Designing an antibody against a Roadblock/LAMTOR2 domain

This site asks one binder to satisfy mixed chemistry: acidic and basic side chains on helices, a hydrophobic patch around a tryptophan, and exposed backbone near both chain ends. The target is a Roadblock/LAMTOR2 domain-containing protein from Betaproteobacteria, and the binder is an antibody Fv, numbered sequentially along each chain. Nothing here is measured; all structures and binding effects are computed predictions.

Target: MTASRIAHSLQEMLDSTPGVTGCALVDGSSGLVWHRCGQETDNGEPLWEAAVDYWRLHGRLQHHFSSLGDLGAAVMYHRDGILAILPCLREPDLLVVCRADHQAVDWRLWQRRIAALAQDVRSML

Starting binder: VH: EVQLVESGGGLVKPGGSLKLSCAASGFTFDSSWLSWVRQSPEKRLEWVAEVNAGTGKKYYPDTLTGRFTISRDNAKNTLYLEMTSLRSEDTAMYYCASLPRKLEYWGQGTLVTVSA VL: DIVMTQSPSSLAVSVGEKVTMSCRSSQSLSYVGNKYNVVAWFQQKPGQSPKMLIYWASKRASGVPDRFTGSGSGTDFTLTISSVQAEDLAVYYCKQFLHDTTFGGGTKLEIK

This is the structural model for those sequences.
């Protein structure tokens, strides 16, 4: 298994998931992008790093939501698109951030594909 | 204990076919990446095929595309390499390899000899 | 394909001597910035299959003696054996796993 296989797996997740137009595997603590594929923002970089800030905000406020358990996904509906943030791996802290159209996206399927990606990353590390 | 045991090698004439097997144990096979690597008589190592056992996605170097087929049987924890249109340059020791937990494990190899 | 070039092709040393061998790649093997270098080193003793010694350029695999040290980054990598033992007679290979896997041609270590 090679590092390029992780990038290929992310691309396959994108290609096989209707409605998702771009995604990235991102370090949740630093915002460093490991891999990206699909449609990028107008300036490319800030969307993925900025999305990590939303996830960190929940971490800072977790005690207010402890009765709900851990955050499993953040799906934010904007006027012209969807931003979704899901955990991939805890150590290292990795997130999958994606951009989607207002089509029906099967977020449960997306989450299962992220779990498979996490296994590939663990095997490499 | 991780174990990989190859079998199915032998003497074959040019143009012939052969199917290699690799019996695996000691790790979770159906979530692993598995590969075949061959070593020529000149001791050069060459990757020849790879499969993700979970998804079934297969990869080959461009030079071998079309003659070799990797496959697996998750129920039997077994990896396969089907080789067709064999040539003398395919003579090599064929190793099964896996990377279940950072550590790459190799089997003992099975010898394939292609000779008229 | 990424070409991996090893040198020297062979060398002979006495027990207790320090050995250094080189592996060079045709393109950078840095991954996730400079956090990882996707190179592994393998030892193949006569009549045996290859055994992993080093992964991520510098991390020793479990059970590998401390005398084996991997180093380097980018395109230039080194395997060092600090005090060679008789059982270190082998061919040593480097491998990249950034893209479709390729191996170096090997360095044969002989004991005088």
């Amino acid at each position: 298994m090679t590092a390029s296989r992780i990038a290929h797996s992310l691309q396959e997740m994108l290609d096989s998931t209707p409605g998702v137009t771009g995604c990235a595997l991102v370090d949740g603590s630093s915002g460093l992008v490991w891999h990206r594929c699909g449609q990028e923002t107008d300036n490319g970089e800030p969307l993925w790093e900025a999305a990590v800030d939303y996830w960190r905000l929940h971490g800072r406020l977790q005690h207010h939501f402890s009765s709900l358990g851990d955050l499993g996904a953040a799906v934010m509906y904007h006027r012209d698109g969807i931003l979704a943030i899901l955990p991939c791996l805890r150590e290292p802290d990795l997130l999958v951030v994606c951009r989607a159209d207002h089509q029906a996206v099967d977020w449960r399927l997306w989450q299962r594909r992220i779990a498979a990606l996490a296994q590939d990353v663990r095997s490499m590390l | 204990e991780v174990q990989l045991v190859e079998s199915g090698g032998g003497l074959v004439k040019p143009g012939g076919s052969l199917k290699l097997s690799c019996a695996a144990s000691g790790f979770t096979f159906d979530s692993s990446w598995l590969s075949w690597v061959r070593q020529s008589p000149e001791k050069r190592l060459e990757w020849v095929a790879e499969v993700n056992a979970g998804t079934g996605k297969k990869y080959y170097p461009d030079t071998l595309t079309g003659r070799f087929t990797i496959s697996r049987d998750n129920a039997k924890n077994t990896l396969y390499l089907e080789m067709t249109s064999l040539r003398s340059e395919d003579t090599a020791m064929y190793y099964c390899a896996s990377l279940p937990r950072k550590l790459e494990y190799w089997g003992q190899g099975t010898l394939v000899t292609v000779s008229a | 394909d990424i070409v991996m070039t090893q040198s020297p092709s062979s060398l002979a040393v006495s027990v207790g001597e320090k050995v250094t061998m080189s592996c060079r790649s045709s393109q950078s093997l840095s991954y996730v910035g400079n956090k990882y270098n996707v190179v592994a080193w393998f030892q193949q003793k006569p009549g045996q299959s290859p055994k992993m010694l080093i992964y991520w350029a510098s991390k020793r695999a479990s059970g590998v003696p401390d005398r084996f040290t991997g180093s380097g980054s980018g395109t230039d990598f080194t395997l060092t054996i600090s005090s060679v033992q008789a059982e270190d007679l082998a061919v040593y290979y480097c491998k990249q796993f950034l893209h479709d896997t390729t191996f170096g041609g090997g360095t044969k270590l002989e004991i005088k």

Initially the heavy chain meets target Met1, Arg5, Glu12, Asp120 and Leu125. The light chain covers target Thr2 through Arg5, Leu32, Trp34, His35, Met124 and Leu125. Each candidate is compared with the baseline, the best design so far. Below, residues marked heavy or light are the binder's, and the rest are the target's.

If light Y36M/H99S/D100W/T101Y is applied, predicted binding goes down. Light Tyr36 lies against Trp34 and Leu125 in the baseline, and light Asp100 forms a salt bridge with Arg5, while light His99 and Thr101 only graze the N-terminus. The candidate has no reliable placement, so its contacts are unknown, but losing an aromatic contact and a charge pair is a plausible cause.

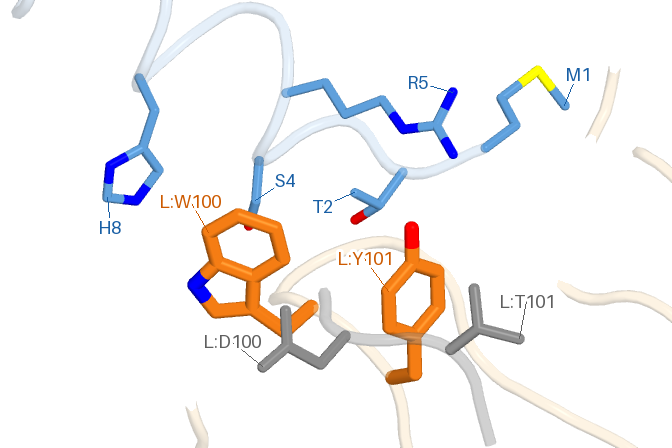
Light D100W/T101Y beside target Met1, Thr2, Ser4 and Arg5, with old side chains gray, new ones orange and target residues blue. The close-ups each come from a single predicted structure, whose polar contacts are dashed; the text follows the consensus of the predictions, so the two can differ.

Heavy W33V/N52S/K102A makes predicted binding stronger and becomes the baseline. Heavy Trp33 in CDR-H1 touches Met1 and Arg5 and hydrogen-bonds to Asp120; the smaller valine sits against Met1 and Ser123. Heavy Ser52 makes only slight contact, and heavy Ala102 keeps Leu125 while adding a backbone bond to Ser123. The backbones of heavy Ala53 and Gly54 now bond to Asp120 and Gln119, and heavy Trp47 reaches Arg5. Less bulk may let the loops settle closer, outweighing lost light-chain contacts with Thr2 and Leu125.

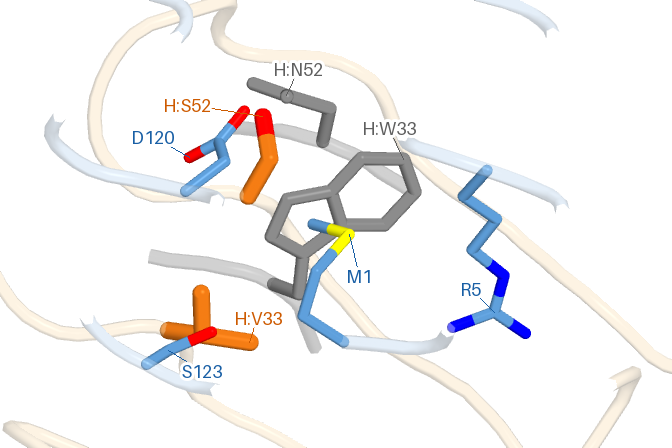
Heavy W33V/N52S beside target Met1, Arg5, Asp120 and Ser123.

The predicted effect of heavy T55V/Y59R with light V32A/D100Y is strongly unfavorable. The mutations remove the heavy Thr55 hydroxyl that bonds to Asp120 and trim light Val32 beside Leu32 and Trp34. Around Arg5, a positive charge replaces the heavy Tyr59 ring and the light Asp100 acid disappears. Repulsion is a reasonable suspicion, though no dependable pose emerges to show it.

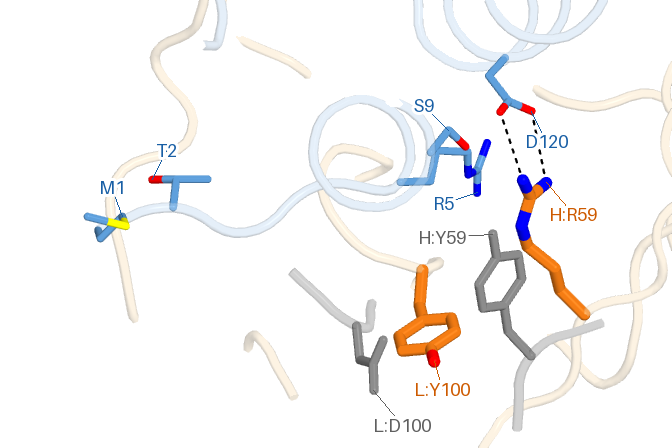
Heavy Y59R and light D100Y beside target Met1, Arg5 and Ser9.

Heavy S31D with light V32P/V38T reads as a likely loss in predicted affinity. Heavy Asp31 gains a hydrogen bond to Gln119, light Pro32 keeps the contacts with Leu32 and Trp34, and light Thr38 gives up only a faint touch on Met124. These contacts do not explain the decline.

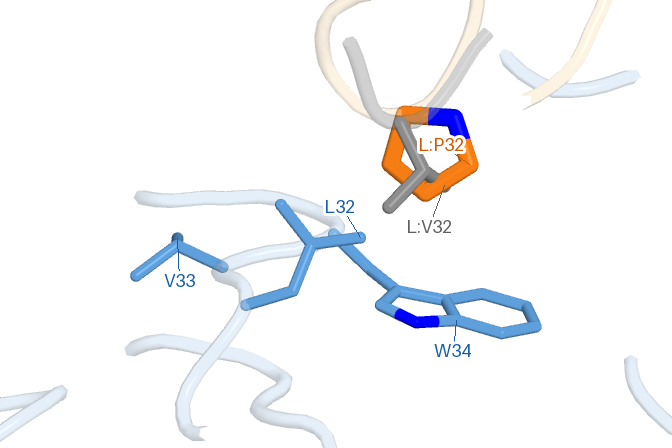
Light V32P beside target Leu32, Val33 and Trp34.

With heavy T55I and light V32A/Y36A, binding is expected to fall. Isoleucine cannot reproduce the hydroxyl bond from heavy Thr55 to Asp120, and the Ala116 contact goes too. Both light-chain alanines lose hold of the Trp34 patch, although light Asn34 moves against it. Backbone bonds from heavy Gly54 and Ala102 also vanish, suggesting a wider loosening.

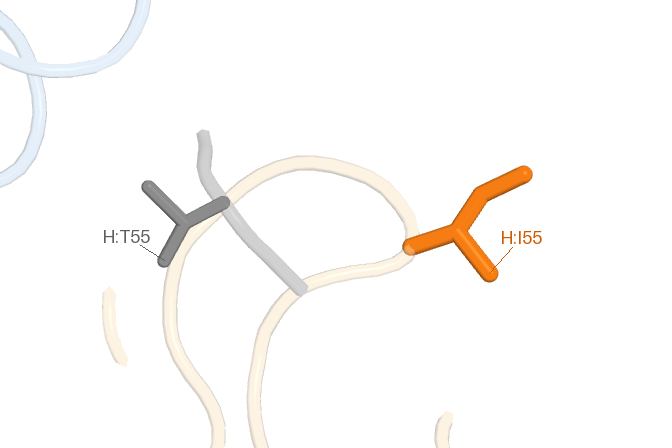
Heavy T55I, with the old binder laid onto the new pose and no target residue close enough to draw.

Heavy S52N/Y59T/A102V with light Y31N makes predicted binding much weaker, and the complex cannot be modelled with confidence. Baseline light Tyr31 in CDR-L1 spans Ala3, Trp34, His35 and Met124 and hydrogen-bonds to His35, a reach asparagine lacks. Heavy Thr59 likewise offers Arg5 no ring. These losses may matter more than the added bulk at heavy 52 and 102.

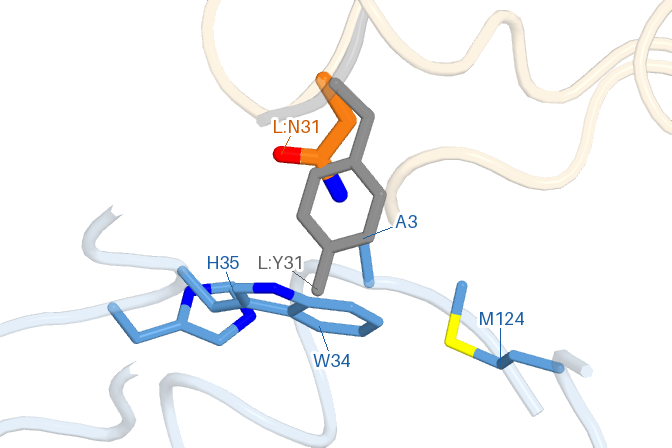
Light Y31N laid onto the earlier pose, beside target Ala3, Trp34, His35 and Met124.

For heavy S31E with light Y31H/W56Y, the computed effect on binding is unfavorable. Light His31 retains only Ala3, losing the Trp34 patch and the His35 bond. Light Tyr56 preserves the tryptophan's bond to the Met124 backbone but loses Leu125, while heavy Glu31 merely brushes Gln119. Smaller rings appear to cover this hydrophobic surface less well.

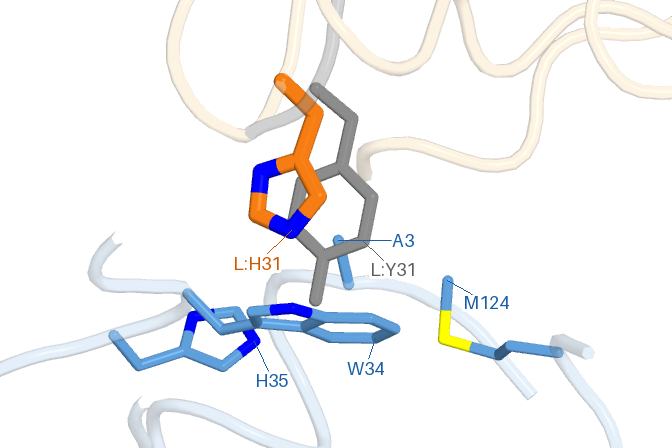
Light Y31H beside target Ala3, Trp34, His35 and Met124.

Heavy S52N/L99F with light Y36R/L98Q probably costs affinity, by the prediction. Heavy Asn52 gains a bond to Asp120, but the backbone bonds from heavy Ala53 and Gly54 disappear. Heavy Phe99 only skims the C-terminus, and light Arg36 leaves Trp34, which light Gly33 and Asn34 now contact. Light Gln98 keeps the leucine's bonds to Ala3 and Ser4, since these use the binder's backbone.

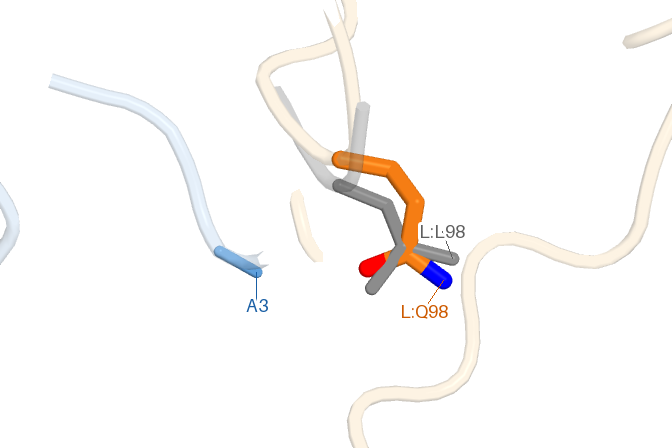
Light L98Q beside target Ala3.

If heavy G54I/Y59T and light Y36Q/F97S are applied, predicted binding drops sharply and no credible pose remains. The candidate removes the rings that meet Arg5, Trp34 and Met124. It also puts a branched side chain on heavy Gly54, whose backbone bonds to Gln119 and Asp120, possibly crowding that helix. The individual costs cannot be separated.

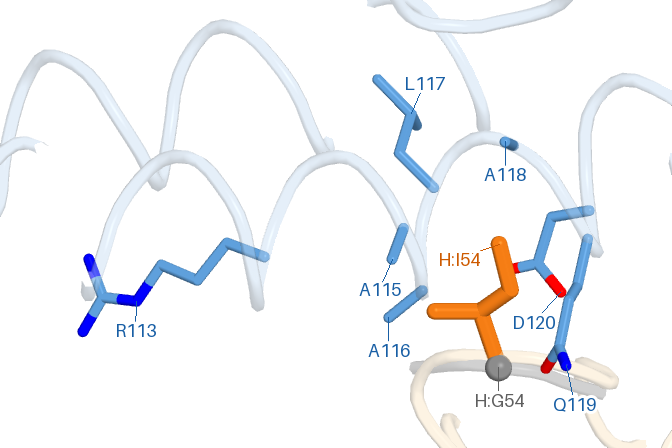
Heavy G54I laid onto the earlier pose, beside target Ala116, Gln119 and Asp120.

Heavy A53V/T55L/A102Y with light L98V makes modelled binding far weaker. Heavy Val53 keeps its backbone bond and adds contact with Gln119, but heavy Leu55 abandons Ala116 and Asp120. Heavy Tyr102 keeps Leu125 without the Ser123 backbone bond, and light Val98 and His99 hold Ser4 less fully. Larger side chains may be displacing the heavy loops from the helix.

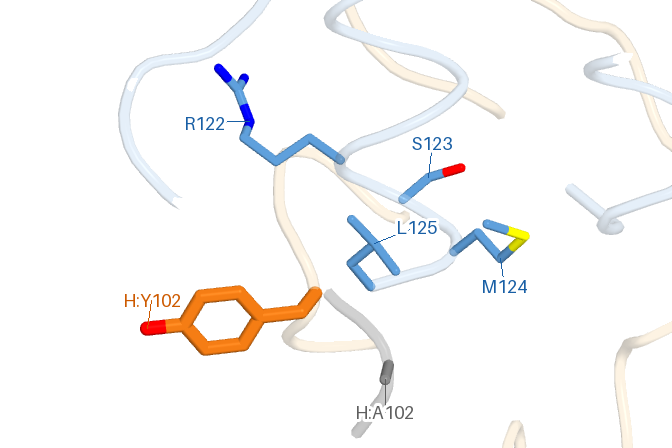
Heavy A102Y beside target Arg122, Ser123, Met124 and Leu125.

The predicted effect of heavy S31E/L99Q/R101K with light T101P is favorable, and it becomes the baseline. In CDR-H3, heavy Gln99 turns the leucine's glancing contacts into hydrogen bonds with the backbones of Met1 and Ser123. Heavy Arg101 presses a like charge against Arg122, whereas lysine, though still positive, only brushes it. Heavy Glu31 approaches Arg122, and light Pro101 rests on Thr2. Better polar pairing and less repulsion could both contribute.

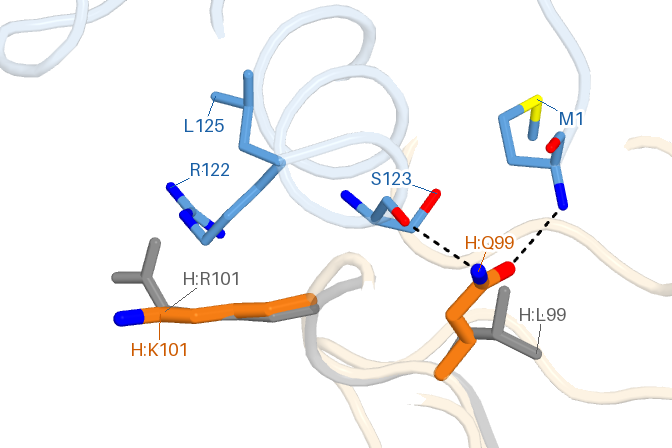
Heavy R101K/L99Q beside target Met1, Arg122, Ser123 and Leu125.

The forecast for heavy E50F/Q99N with light V32L/F97I is a probable loss in affinity. Heavy Phe50 contacts Met1, Thr2 and Arg5 but sacrifices the glutamate's Arg5 salt bridge and Met1 backbone bond. Heavy Asn99 seems too short to make the glutamine's bonds. Light Leu32 loses target Leu32, light Ile97 loses Met124, and heavy Thr55 lets go of Asp120. The added nonpolar contact apparently fails to compensate.

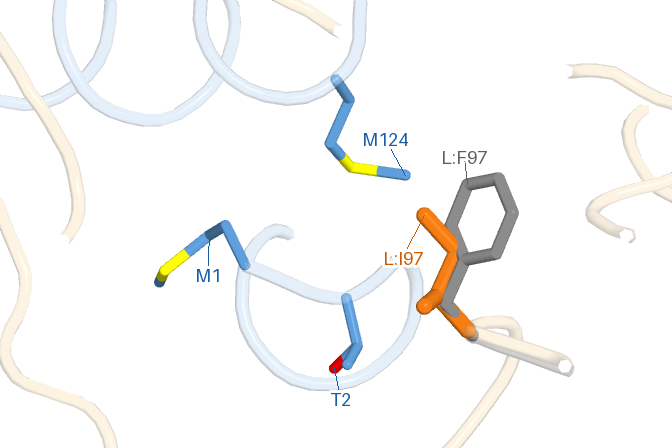
Light F97I beside target Met1, Thr2 and Met124.

With light V32G/V38L/L98Y, predicted binding goes up, and this becomes the baseline. Light Tyr98 in CDR-L3 keeps the backbone bonds to Ala3 and Ser4 and adds packing against Ala3. Light Leu38 reaches faintly to Ala3 as well as Met124, while light Gly32 eases off Leu32 and Trp34. Heavy Ser52 gains a bond to Asp120, though heavy Gln99 loses its bond to Met1 and heavy Ala102 its bond to Ser123. Fuller coverage of Ala3 may explain the gain.

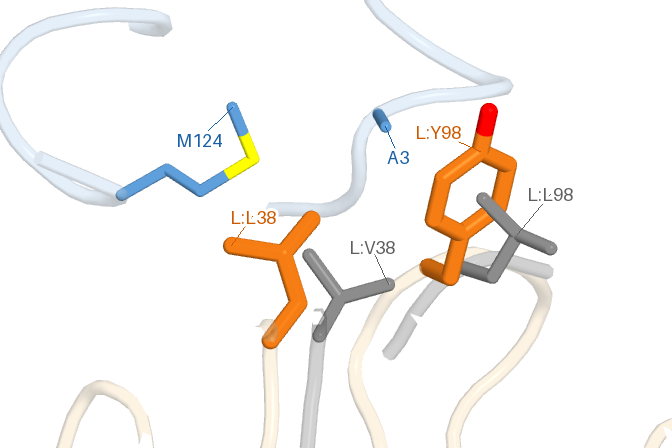
Light L98Y/V38L beside target Ala3 and Met124.

Heavy G54N/K57R with light Y31S/L38G makes predicted binding much weaker, leaving no trustworthy pose. Stripping light Tyr31 and Leu38 would be expected to open a gap over Ala3 and Met124. Heavy Arg57 could in principle keep the lysine's salt bridge to Glu12, while heavy Asn54 adds bulk near Asp120; neither effect is isolated.

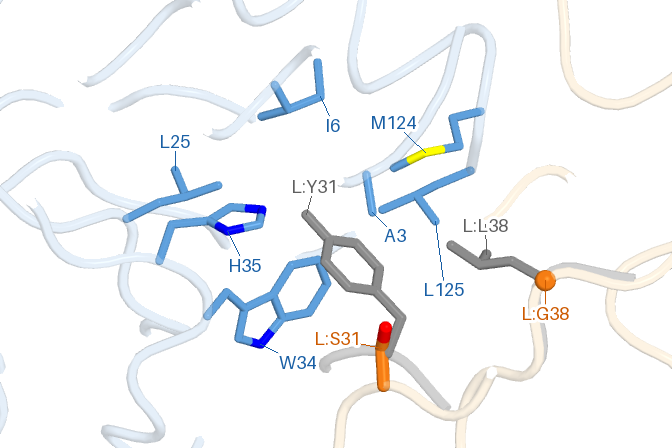
Light Y31S/L38G laid onto the earlier pose, beside target Ala3, Trp34, His35 and Met124.

The predicted effect of heavy G54A/P100Y with light H99S is about null, so the baseline stays. Heavy Ala54 gains contact with Ala116 and Gln119, and heavy Tyr100 and Lys101 engage Arg122. However, heavy positions 52 to 54 lose their bonds to Asp120, and light Ser99 loses the histidine's bond to Ser4. Gains and losses seem to cancel.

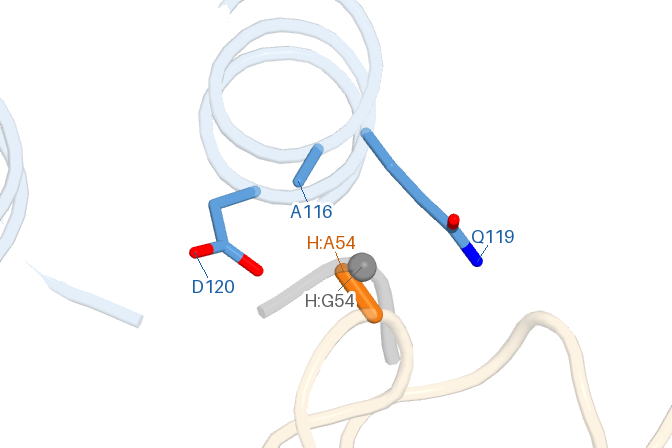
Heavy G54A beside target Ala116, Gln119 and Asp120.

Heavy D30S with light N34G/H99S probably makes no real difference to predicted affinity, and is not kept. Heavy 30 only grazes Gln119 either way, and light 34 has no lasting contact. Light Ser99 again gives up the Ser4 bond, as does the backbone of light Tyr98, suggesting that these particular bonds are dispensable.

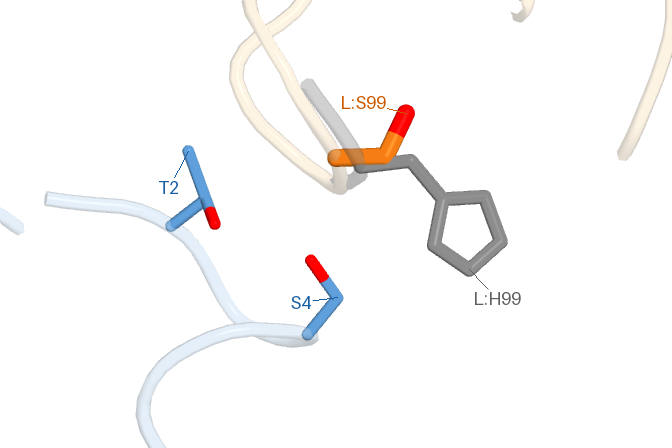
Light H99S beside target Thr2 and Ser4.

The best design carries heavy S31E/W33V/N52S/L99Q/R101K/K102A and light V32G/V38L/L98Y/T101P. It is predicted to bind far better than the start, with a confidently modelled interface.

Final binder: VH: EVQLVESGGGLVKPGGSLKLSCAASGFTFDESVLSWVRQSPEKRLEWVAEVSAGTGKKYYPDTLTGRFTISRDNAKNTLYLEMTSLRSEDTAMYYCASQPKALEYWGQGTLVTVSA VL: DIVMTQSPSSLAVSVGEKVTMSCRSSQSLSYGGNKYNLVAWFQQKPGQSPKMLIYWASKRASGVPDRFTGSGSGTDFTLTISSVQAEDLAVYYCKQFYHDPTFGGGTKLEIK

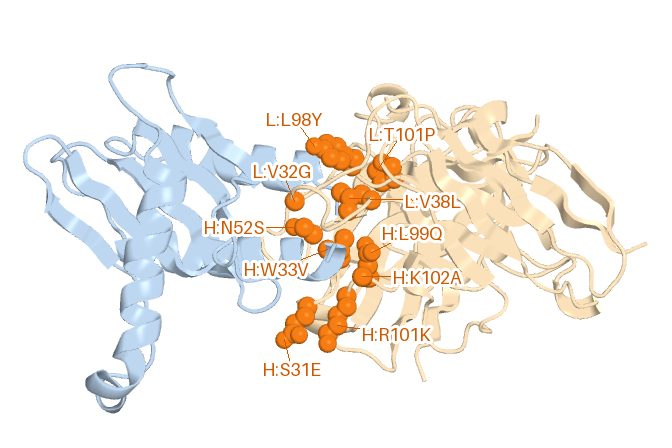
The whole final complex, with the target pale blue, the binder pale orange and side chains that differ from the start as orange spheres.

Because mutations come in groups, the preferences for single positions are inferences. The predictions favor acids at heavy 50 and light 100 around Arg5, with heavy Tyr59 and Trp47 alongside. Further salt bridges pair heavy Glu31 with Arg122, heavy Lys57 with Glu12, and light Lys35 with Asp27. Asp120 is best served by a compact CDR-H2 offering backbone donors and the hydroxyls of heavy Ser52 and Thr55. Small side chains at heavy 33 and 102 and glutamine at heavy 99 suit the region around Ser123.

On the light chain, the predictions favor aromatic Tyr31, Tyr36, Trp56 and Phe97 over the Trp34, Met124 and Leu125 surface, with Tyr98 covering Ala3 and the CDR-L3 backbone bonded to Ala3 and Ser4. They disfavor replacing those rings, removing the acids near Arg5, making heavy 55 hydrophobic, or putting large side chains at heavy 54.